Mutations in a nanobody designed against a Treponema [2Fe-2S]-binding domain-containing protein

Target, a [2Fe-2S]-binding domain-containing protein from Treponema (possibly a single domain of it): MRIPLKINHKSVTVDCEPDSTLASVLRGLKLFSVKDGCTDGFCGSSTVLLDDKPVPSCLIPVSAVKDRSIVTLEYFMQSDSYADIAQAFEKNGIKLCGFCDAGRIFAAKEIIELNQRPDKKMITELLRTFSCPCTEDESLVKGIIAAADIRRKRLGNRYGLR

Starting nanobody, numbered sequentially like the target and not by an antibody scheme: QVQLQESGGGLVQAGGSLRLSCAASRSIDDITVLNWYRQPPGMQRELVATIVRLSLPLYADSVKGRFTISRDRARNTVYLQMNSLKPEDTGVYYCNAIIWDSSRRRYVSYWGQGTQVTVSS

Predicted starting complex, target first:
């Protein structure tokens, strides 16, 4: 079966089995930031952006995302938003171990884009919707607060606000 | 540990409507991905619709604009509203829910038994 997609802003058509997961297709395209942790309970390791929303690609049939836009860490790592998050995580001792990175980074992205000054309660509630051990670390809350601060200052400087 | 029960199928004339229900034995807020599949007579099962975290609906091209996913959290039920039905929509419709199982520390896929939809010309 042939499924047209936009992956990292490039139009592609993937040829896959009817029951192929989005994660397996992305890994077949050598997008190895996508980990298949679902059998080990780490489905957050497979997180991608589907039309700008973080989703666990290992749980999604590839046919469900026909004509949709997929962004992986390979592309997102080049963005200012990634830089804000990565800096905040480093300063707060949140290690990017190479397995849970996508889940943590894309959860942070969604939260800081929804709220300029997220508090602990709000972040905790939003992280719960990801239902994954990758996002249960309490230090992640502090990292996300810091990422929001860095992003807010960067956007304020861009617009010349004093 | 989760039971899904489909209902609402039946015989309907072309152009008619049906609403399928997928009732879950626990809170539907626990569902990370819910799929509707159908199996036409003598054919392989095919994806009809998906909803991710009960907020992002995705539809197969063959049903876009005619089918809509909705839900009722109080009744722990997800619906598939099927309008402008065609004979090619005939088949057994299945709901499939993917839910985090904290005791097994994994996602588990649950299936209903299916409901027959027959669209006559």
């Amino acid at each position: 079966m042939r499924i047209p997609l936009k992956i990292n802003h490039k139009s592609v058509t993937v040829d896959c089995e009817p029951d192929s997961t989005l994660a397996s297709v992305l890994r077949g395209l050598k997008l190895f930031s996508v980990k298949d942790g679902c059998t080990d309970g780490f489905c957050g390791s497979s997180t991608v952006l589907l039309d700008d929303k973080p989703v666990p690609s290992c749980l999604i049939p590839v046919s469900a995302v026909k004509d949709r836009s997929i962004v992986t860490l390979e592309y997102f790592m080049q963005s200012d938003s990634y830089a804000d998050i990565a800096q905040a995580f480093e300063k707060n001792g949140i290690k990017l171990c190479g397995f849970c990175d996508a889940g943590r980074i894309f959860a942070a992205k969604e939260i800081i884009e929804l709220n300029q000054r997220p508090d602990k309660k709000m972040i905790t509630e939003l992280l719960r919707t990801f239902s994954c051990p990758c996002t249960e670390d309490e230090s992640l809350v502090k990292g996300i607060i810091a990422a929001a601060d860095i992003r807010r200052k960067r956007l304020g400087n861009r617009y010349g606000l004093r | 540990q989760v039971q899904l029960q489909e209902s609402g199928g039946g015989l309907v004339q072309a152009g008619g409507s049906l609403r399928l229900s997928c009732a879950a034995s626990r809170s539907i807020d626990d569902i990370t991905v819910l799929n509707w599949y159908r199996q036409p007579p003598g054919m392989q099962r095919e994806l009809v619709a998906t909803i991710v975290r009960l907020s992002l609906p995705l539809y197969a091209d063959s049903v876009k604009g005619r089918f809509t996913i909705s839900r009722d959290r109080a009744r722990n039920t997800v619906y598939l509203q099927m309008n402008s039905l065609k004979p090619e929509d005939t088949g057994v419709y299945y709901c499939n829910a993917i839910i985090w199982d904290s005791s097994r520390r994994r996602y588990v896929s649950y299936w209903g038994q299916g409901t027959q939809v027959t669209v006559s010309s």

All structures and effects on binding described here were computed, not measured.

1. The first variant carried R53E in CDR2 of the nanobody. R53 had hydrogen-bonded to the backbone of target P54 and rested against target F130. Predicted affinity fell relative to the starting design, and the complex could not be modelled reliably. Glutamate is shorter, reverses the charge and cannot donate a hydrogen bond to a backbone carbonyl, any of which may have mattered.

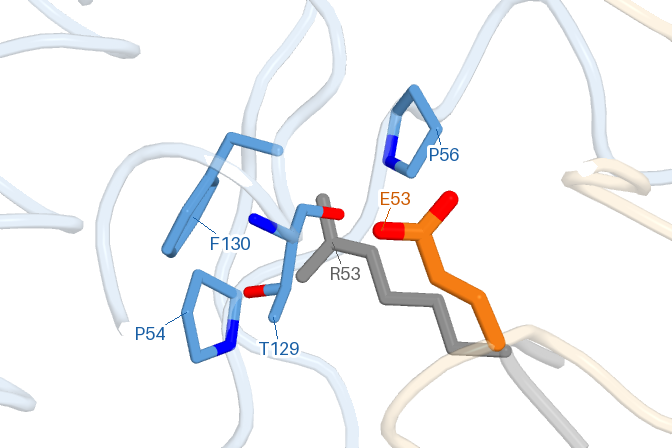
R53E laid onto the earlier pose near target P54, P56, T129 and F130, with the old side chain gray, the new one orange and target residues blue. In every panel, a dashed line is a polar contact in that particular model; the text counts only contacts that most of the models share.

2. L54G in CDR2 was combined with S102P in CDR3. Neither original residue had a steady contact with the target. Computed binding went down, and the nanobody's placement became uncertain. Lost contacts did not explain this, although glycine loosens a backbone and proline restricts it, so either might have altered a binding loop.

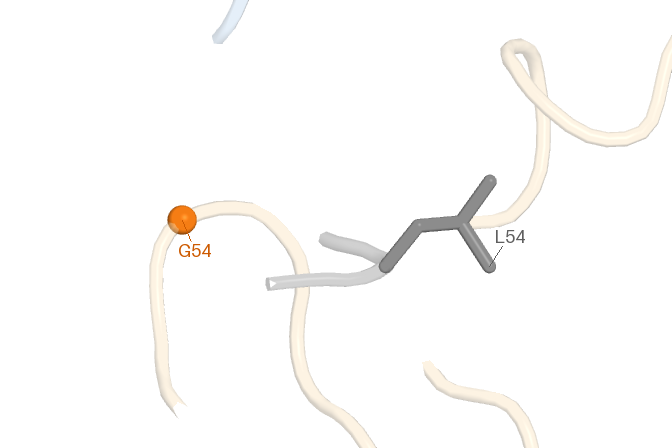
L54G laid onto the earlier pose, with no target residue close enough to be drawn.

3. R53Q and L58E changed two CDR2 residues, the arginine that met target P54 and F130 and a leucine lying against target L50, A64 and R68. The variant was inferior by the score and gave no dependable model of the complex. Glutamine lacks the reach and charge of arginine, while glutamate would have brought a charge into a largely nonpolar patch. The two effects could not be separated.

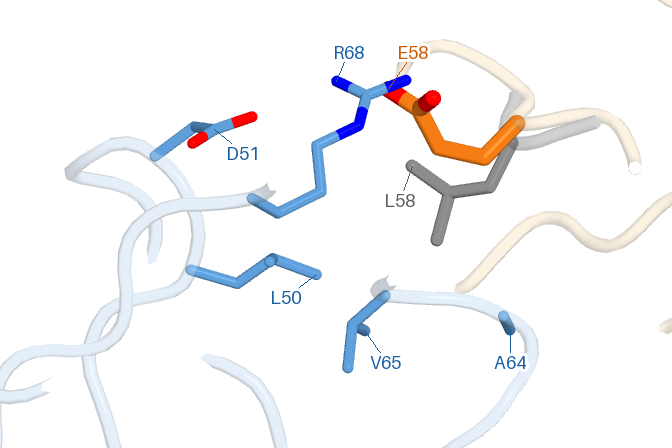
L58E laid onto the earlier pose among target L50, D51, A64, V65 and R68.

4. R53V alone put a small, branched side chain in place of the arginine that reached target P54 and F130. Predicted affinity decreased, with no clear binding arrangement. Valine adds no negative charge, so the result suggested that arginine supplied something useful, probably its length and hydrogen bonding.

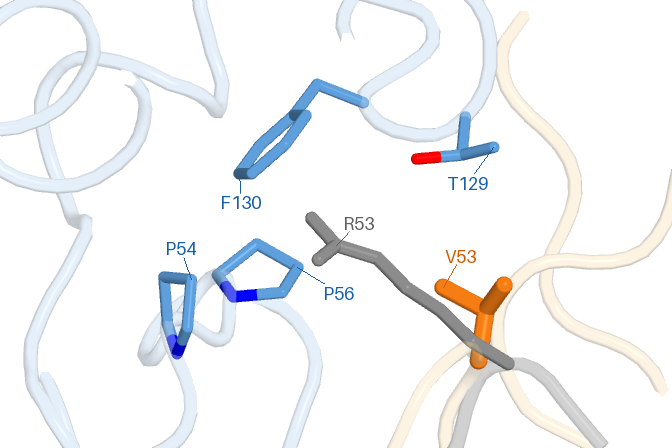
R53V laid onto the earlier pose beside target P54, P56, T129 and F130.

5. R53P was paired with Y107S in CDR3. Besides the R53 contacts with target P54 and F130, this concerned a tyrosine that lay against target C43 and L59 and hydrogen-bonded to the backbone of S131. Computed binding dropped, and the model did not settle on a position for the nanobody. Serine probably could not cover the same surface, but the loss of R53 might have sufficed by itself.

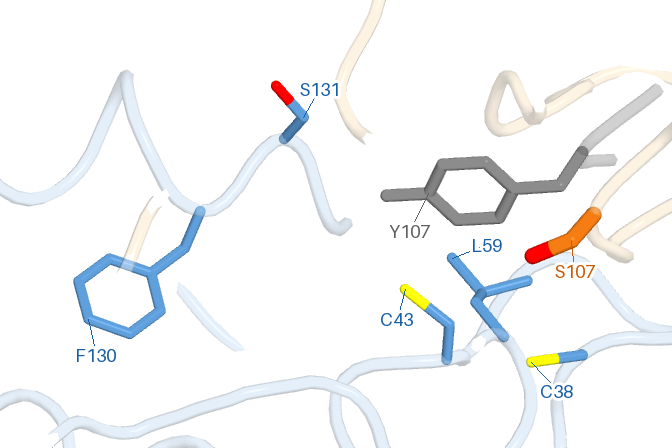
Y107S laid onto the earlier pose near target C38, C43, L59, F130 and S131.

6. This variant combined T50R in CDR2 with R106K in CDR3. T50 had only grazed target A64, and R106 had been at the margin of target C38 and T39. Predicted affinity fell, and the resulting complex was too uncertain to interpret. A long, charged residue may have fitted poorly beside the nonpolar surface around A64, although the milder lysine substitution could also have contributed.

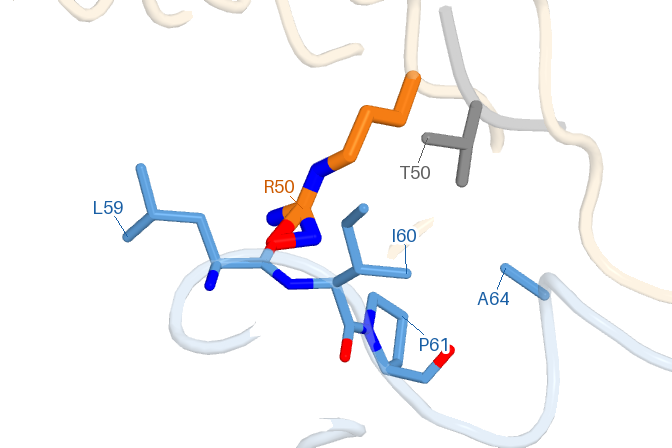
T50R beside target L59, I60, P61 and A64.

7. R53F placed an aromatic ring where the arginine had met target P54 and F130. The variant proved inferior by the score, again without a trustworthy binding geometry. Phenylalanine could in principle lie against F130, but its side chain cannot hydrogen-bond to P54. Taken with the other replacements, this suggested that the site favored a long, positively charged donor over nonpolar bulk.

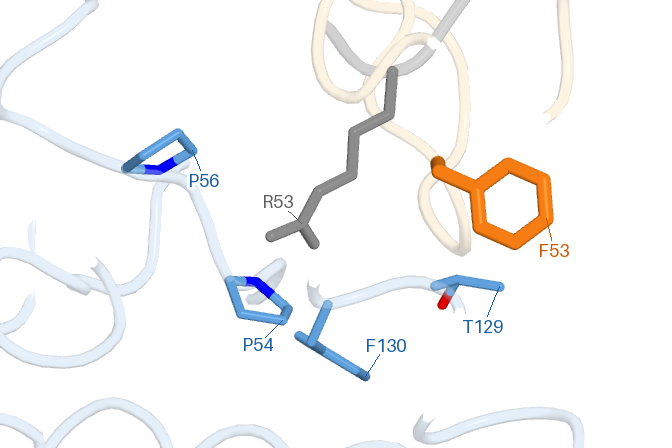
R53F near target P54, P56, T129 and F130.

8. V33I enlarged a CDR1 residue that touched target L59. Predicted affinity was essentially unchanged, and the starting design remained the best design so far. I33 kept the L59 contact, while nanobody T32 lost its own. Nanobody R53 gained a salt bridge with target E110 and a hydrogen bond to T129, and nanobody W100 met target S131, without net benefit. Either branched, nonpolar residue appeared adequate at position 33.

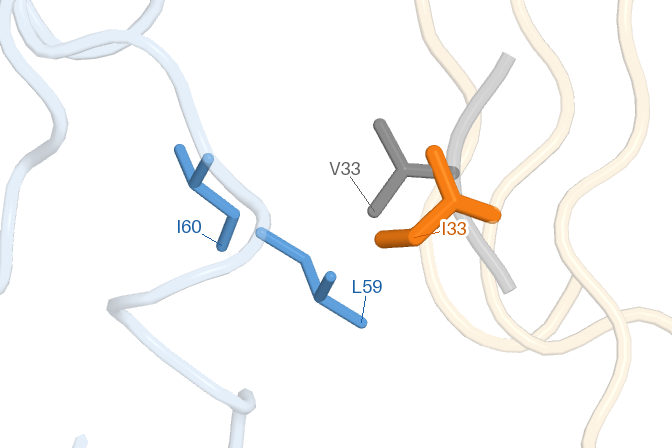
V33I next to target L59 and I60.

9. N35Y in CDR1 was introduced with S55E and P57G in CDR2. N35 had lightly touched target P61, S55 had no steady contact, and P57 had brushed target R68. Predicted affinity rose, and this variant became the best design so far. Y35 hydrogen-bonded to the backbone of target L59, plausibly because tyrosine reaches farther than asparagine. E55 formed a salt bridge with target K53 but also lay near the like charge of target E110, and G57 stayed marginal to R68. Elsewhere, nanobody R53 engaged target E110 and T129, Y107 settled against target S131, and framework L47 left target A64. Similar R53 contacts had brought no gain in variant 8, and no single mutation could be credited here.

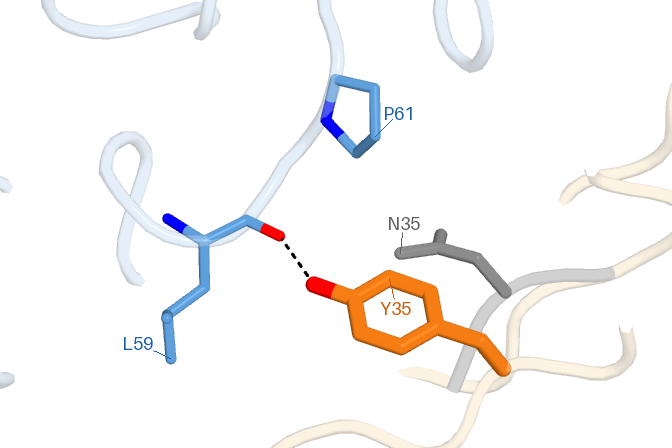
N35Y beside target L59 and P61.

10. D30N in CDR1 and L58I in CDR2 were made on this new background. D30 had been just within reach of target R128, and L58 had lain against target L50, A64 and R68. Computed binding went down. N30 touched R128 but had no charge to complement it, and I58 retained only A64. Nanobody Y107 gained target F42 but lost its contacts with S131, and W100 left target G41. Isoleucine branches nearer the backbone and may have filled the leucine's site less well, though the lost charge could also have mattered.

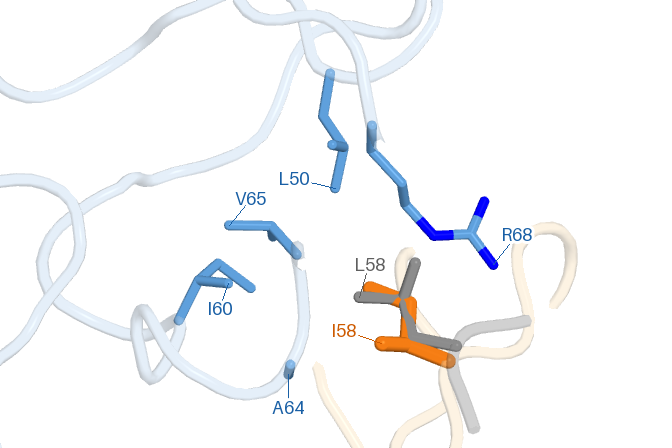
L58I among target L50, I60, A64, V65 and R68.

11. T32V in CDR1 accompanied W100R in CDR3. In the best design so far, T32 touched target P56 and hydrogen-bonded to S131, while W100 lay against target G41, S131 and P133. Predicted affinity increased, and both mutations were carried forward. V32 kept the P56 contact without the hydrogen bond, R100 hydrogen-bonded to the backbone of target L127, R128 and F130, and nanobody L58 added a contact with target I60. Carbonyls exposed at the end of a helix suit arginine, which offered a plausible explanation, but its contribution was not isolated from that of valine.

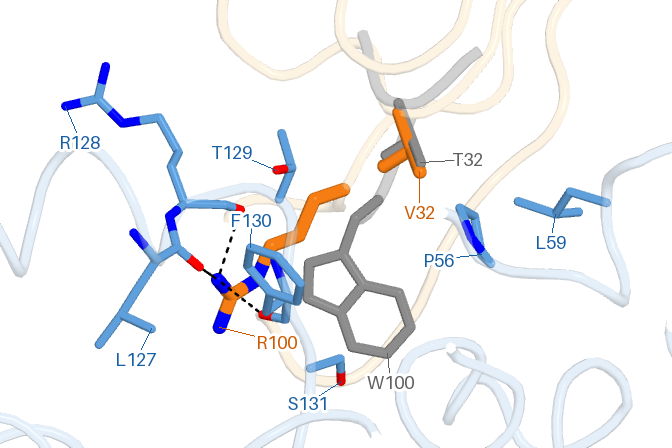
W100R and T32V with target P56, L59 and L127 through S131.

12. L58N substituted a polar amide for the leucine that now contacted target L50, I60, A64 and R68. Predicted affinity fell sharply, and no reliable complex was obtained. As a single mutation, this showed the importance of position 58 directly. Together with the glutamate and isoleucine variants, it suggested that the patch favored both the nonpolar character and the shape of leucine.

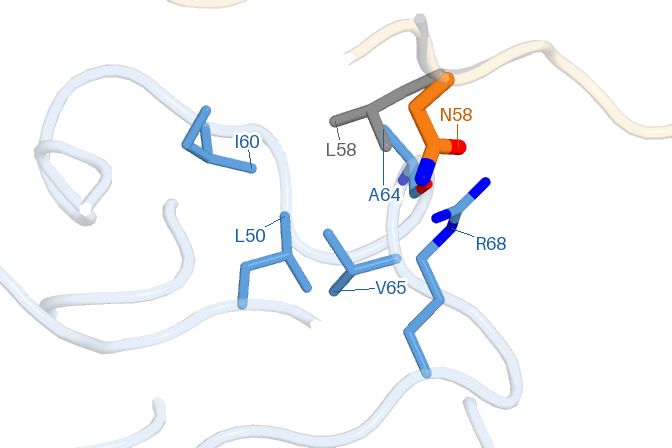
L58N laid onto the earlier pose among target L50, I60, A64, V65 and R68.

13. V52L and L56M in CDR2 were combined with R106G in CDR3. V52 had contacted target V55 and I60, L56 had contacted target L50, and R106 had skirted target T39, D40 and G41. The combination was inferior by the score. L52 kept the same partners, M56 added target K53, and G106 made only glancing contact with G41 and S131. Nanobody L58 meanwhile lost target L50 and I60. The longer CDR2 side chains may have displaced it, or glycine may have loosened CDR3.

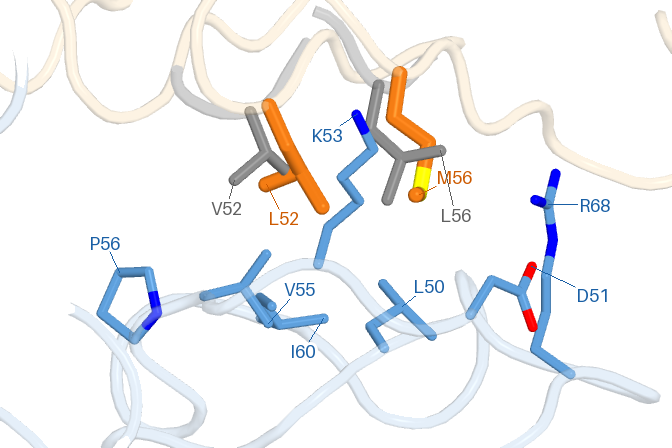
L56M and V52L near target L50, K53, V55, P56, I60 and R68.

14. L56I changed only the branching of the CDR2 residue that lay against target L50. Computed binding went up, making this the best design so far. I56 rested against target K53 instead, and nanobody L58 gave up target I60 and R68 while keeping L50 and A64. The gain belonged to this mutation, but the contacts did not readily explain it. Isoleucine may have steadied the local backbone.

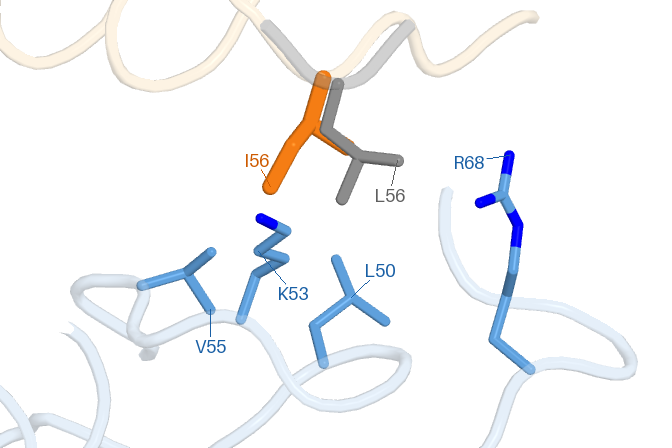
L56I beside target L50, K53, V55 and R68.

15. S27P altered a CDR1 residue that had only brushed target R128. Predicted affinity stayed about level, and the mutation was not kept. P27 had no steady target contact, consistent with a peripheral position that contributed little.

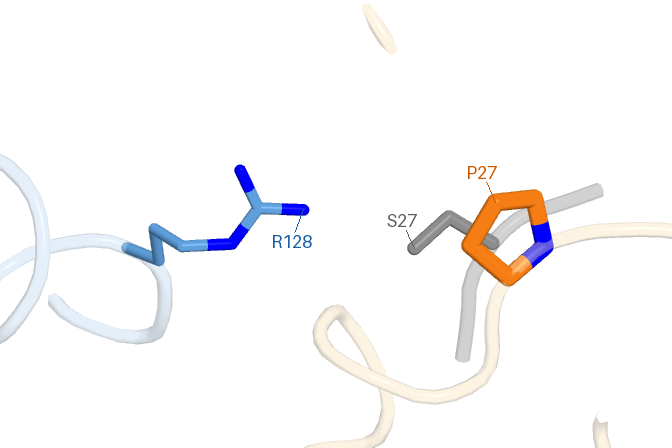
S27P near target R128.

16. V32T and Y35N restored two starting residues in CDR1. V32 had been in contact with target P56 and T129, and Y35 had hydrogen-bonded to the backbone of target L59. Predicted affinity decreased. T32 retained only P56, and N35 made no steady contact. This supported the value of V32 and Y35 as a pair, probably through nonpolar contact and reach, without showing which mattered more.

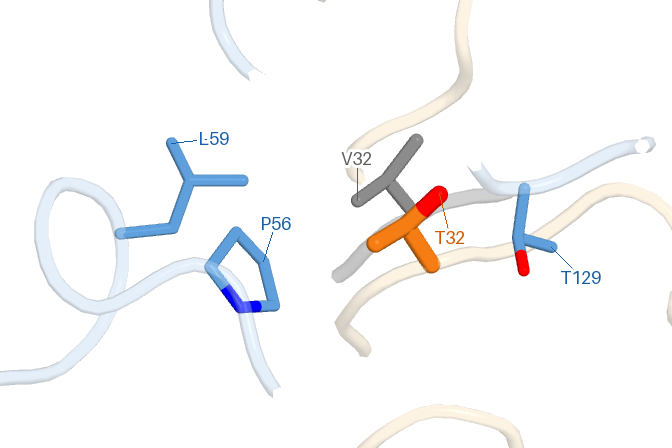
V32T near target P56, L59 and T129.

17. Y35R in CDR1 was joined by I98G and R106G in CDR3. Y35 had bonded to the backbone of target L59, I98 had lain against that same leucine, and R106 had touched target G41. Computed binding went down by a large margin. R35 preserved the backbone hydrogen bond, but G98 had no steady contact and G106 only grazed target G41 and F42. Loss of nonpolar cover over L59 and a more flexible CDR3 were plausible causes, though the mutations were not tested separately.

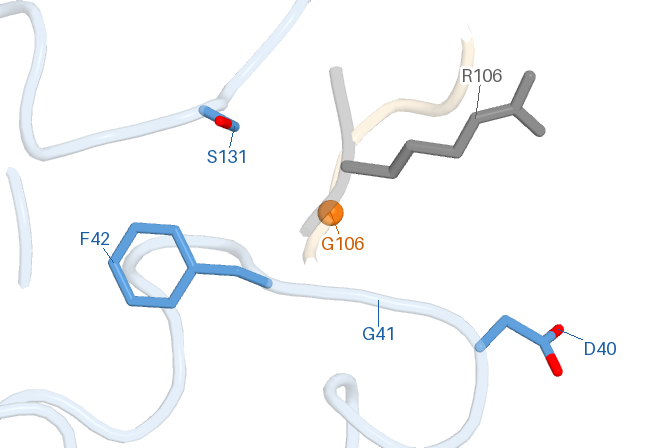
R106G beside target D40, G41, F42 and S131.

The best design overall was variant 14, which carried T32V, N35Y, S55E, L56I, P57G and W100R. It was far superior to the starting design by the score, and its interface was predicted with confidence.

Final nanobody: QVQLQESGGGLVQAGGSLRLSCAASRSIDDIVVLYWYRQPPGMQRELVATIVRLEIGLYADSVKGRFTISRDRARNTVYLQMNSLKPEDTGVYYCNAIIRDSSRRRYVSYWGQGTQVTVSS

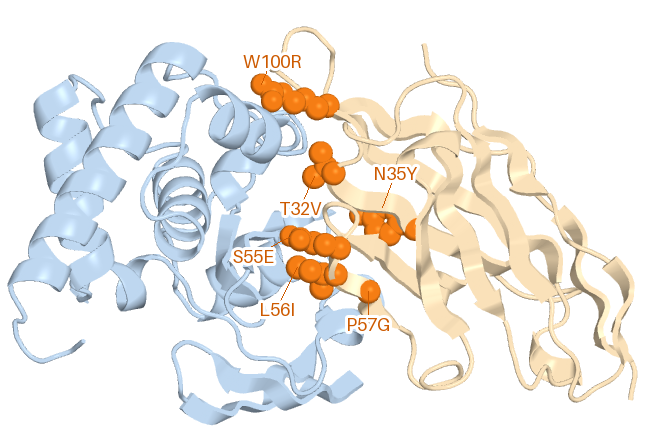
The final complex, with the target pale blue, the nanobody pale orange and side chains that differ from the start as orange spheres.

Overall, the predictions favored nonpolar cover of the target's L50, V55, P56, L59, I60 and A64, supplied by nanobody V32, V33, V52, L58 and I98, with I56 against target K53. Single mutations gave the firmest support to leucine at 58, isoleucine at 56 and arginine at 53, the last bonding to the target's P54 backbone and pairing with E110. Long side chains able to reach the target backbone also featured, although the evidence came from combined mutations: Y35 at L59, R100 at F130, and Y107 at T129 and S131. The final model added salt bridges from nanobody D30, D61 and R105 to target R128, K66 and E136, respectively, while nanobody E55 remained near target E110 without its earlier salt bridge. The predictions argued against replacing R53 or making position 58 polar and, less directly, against a bulky charge at 50 or stripping the side chains from CDR3 positions 98, 106 and 107.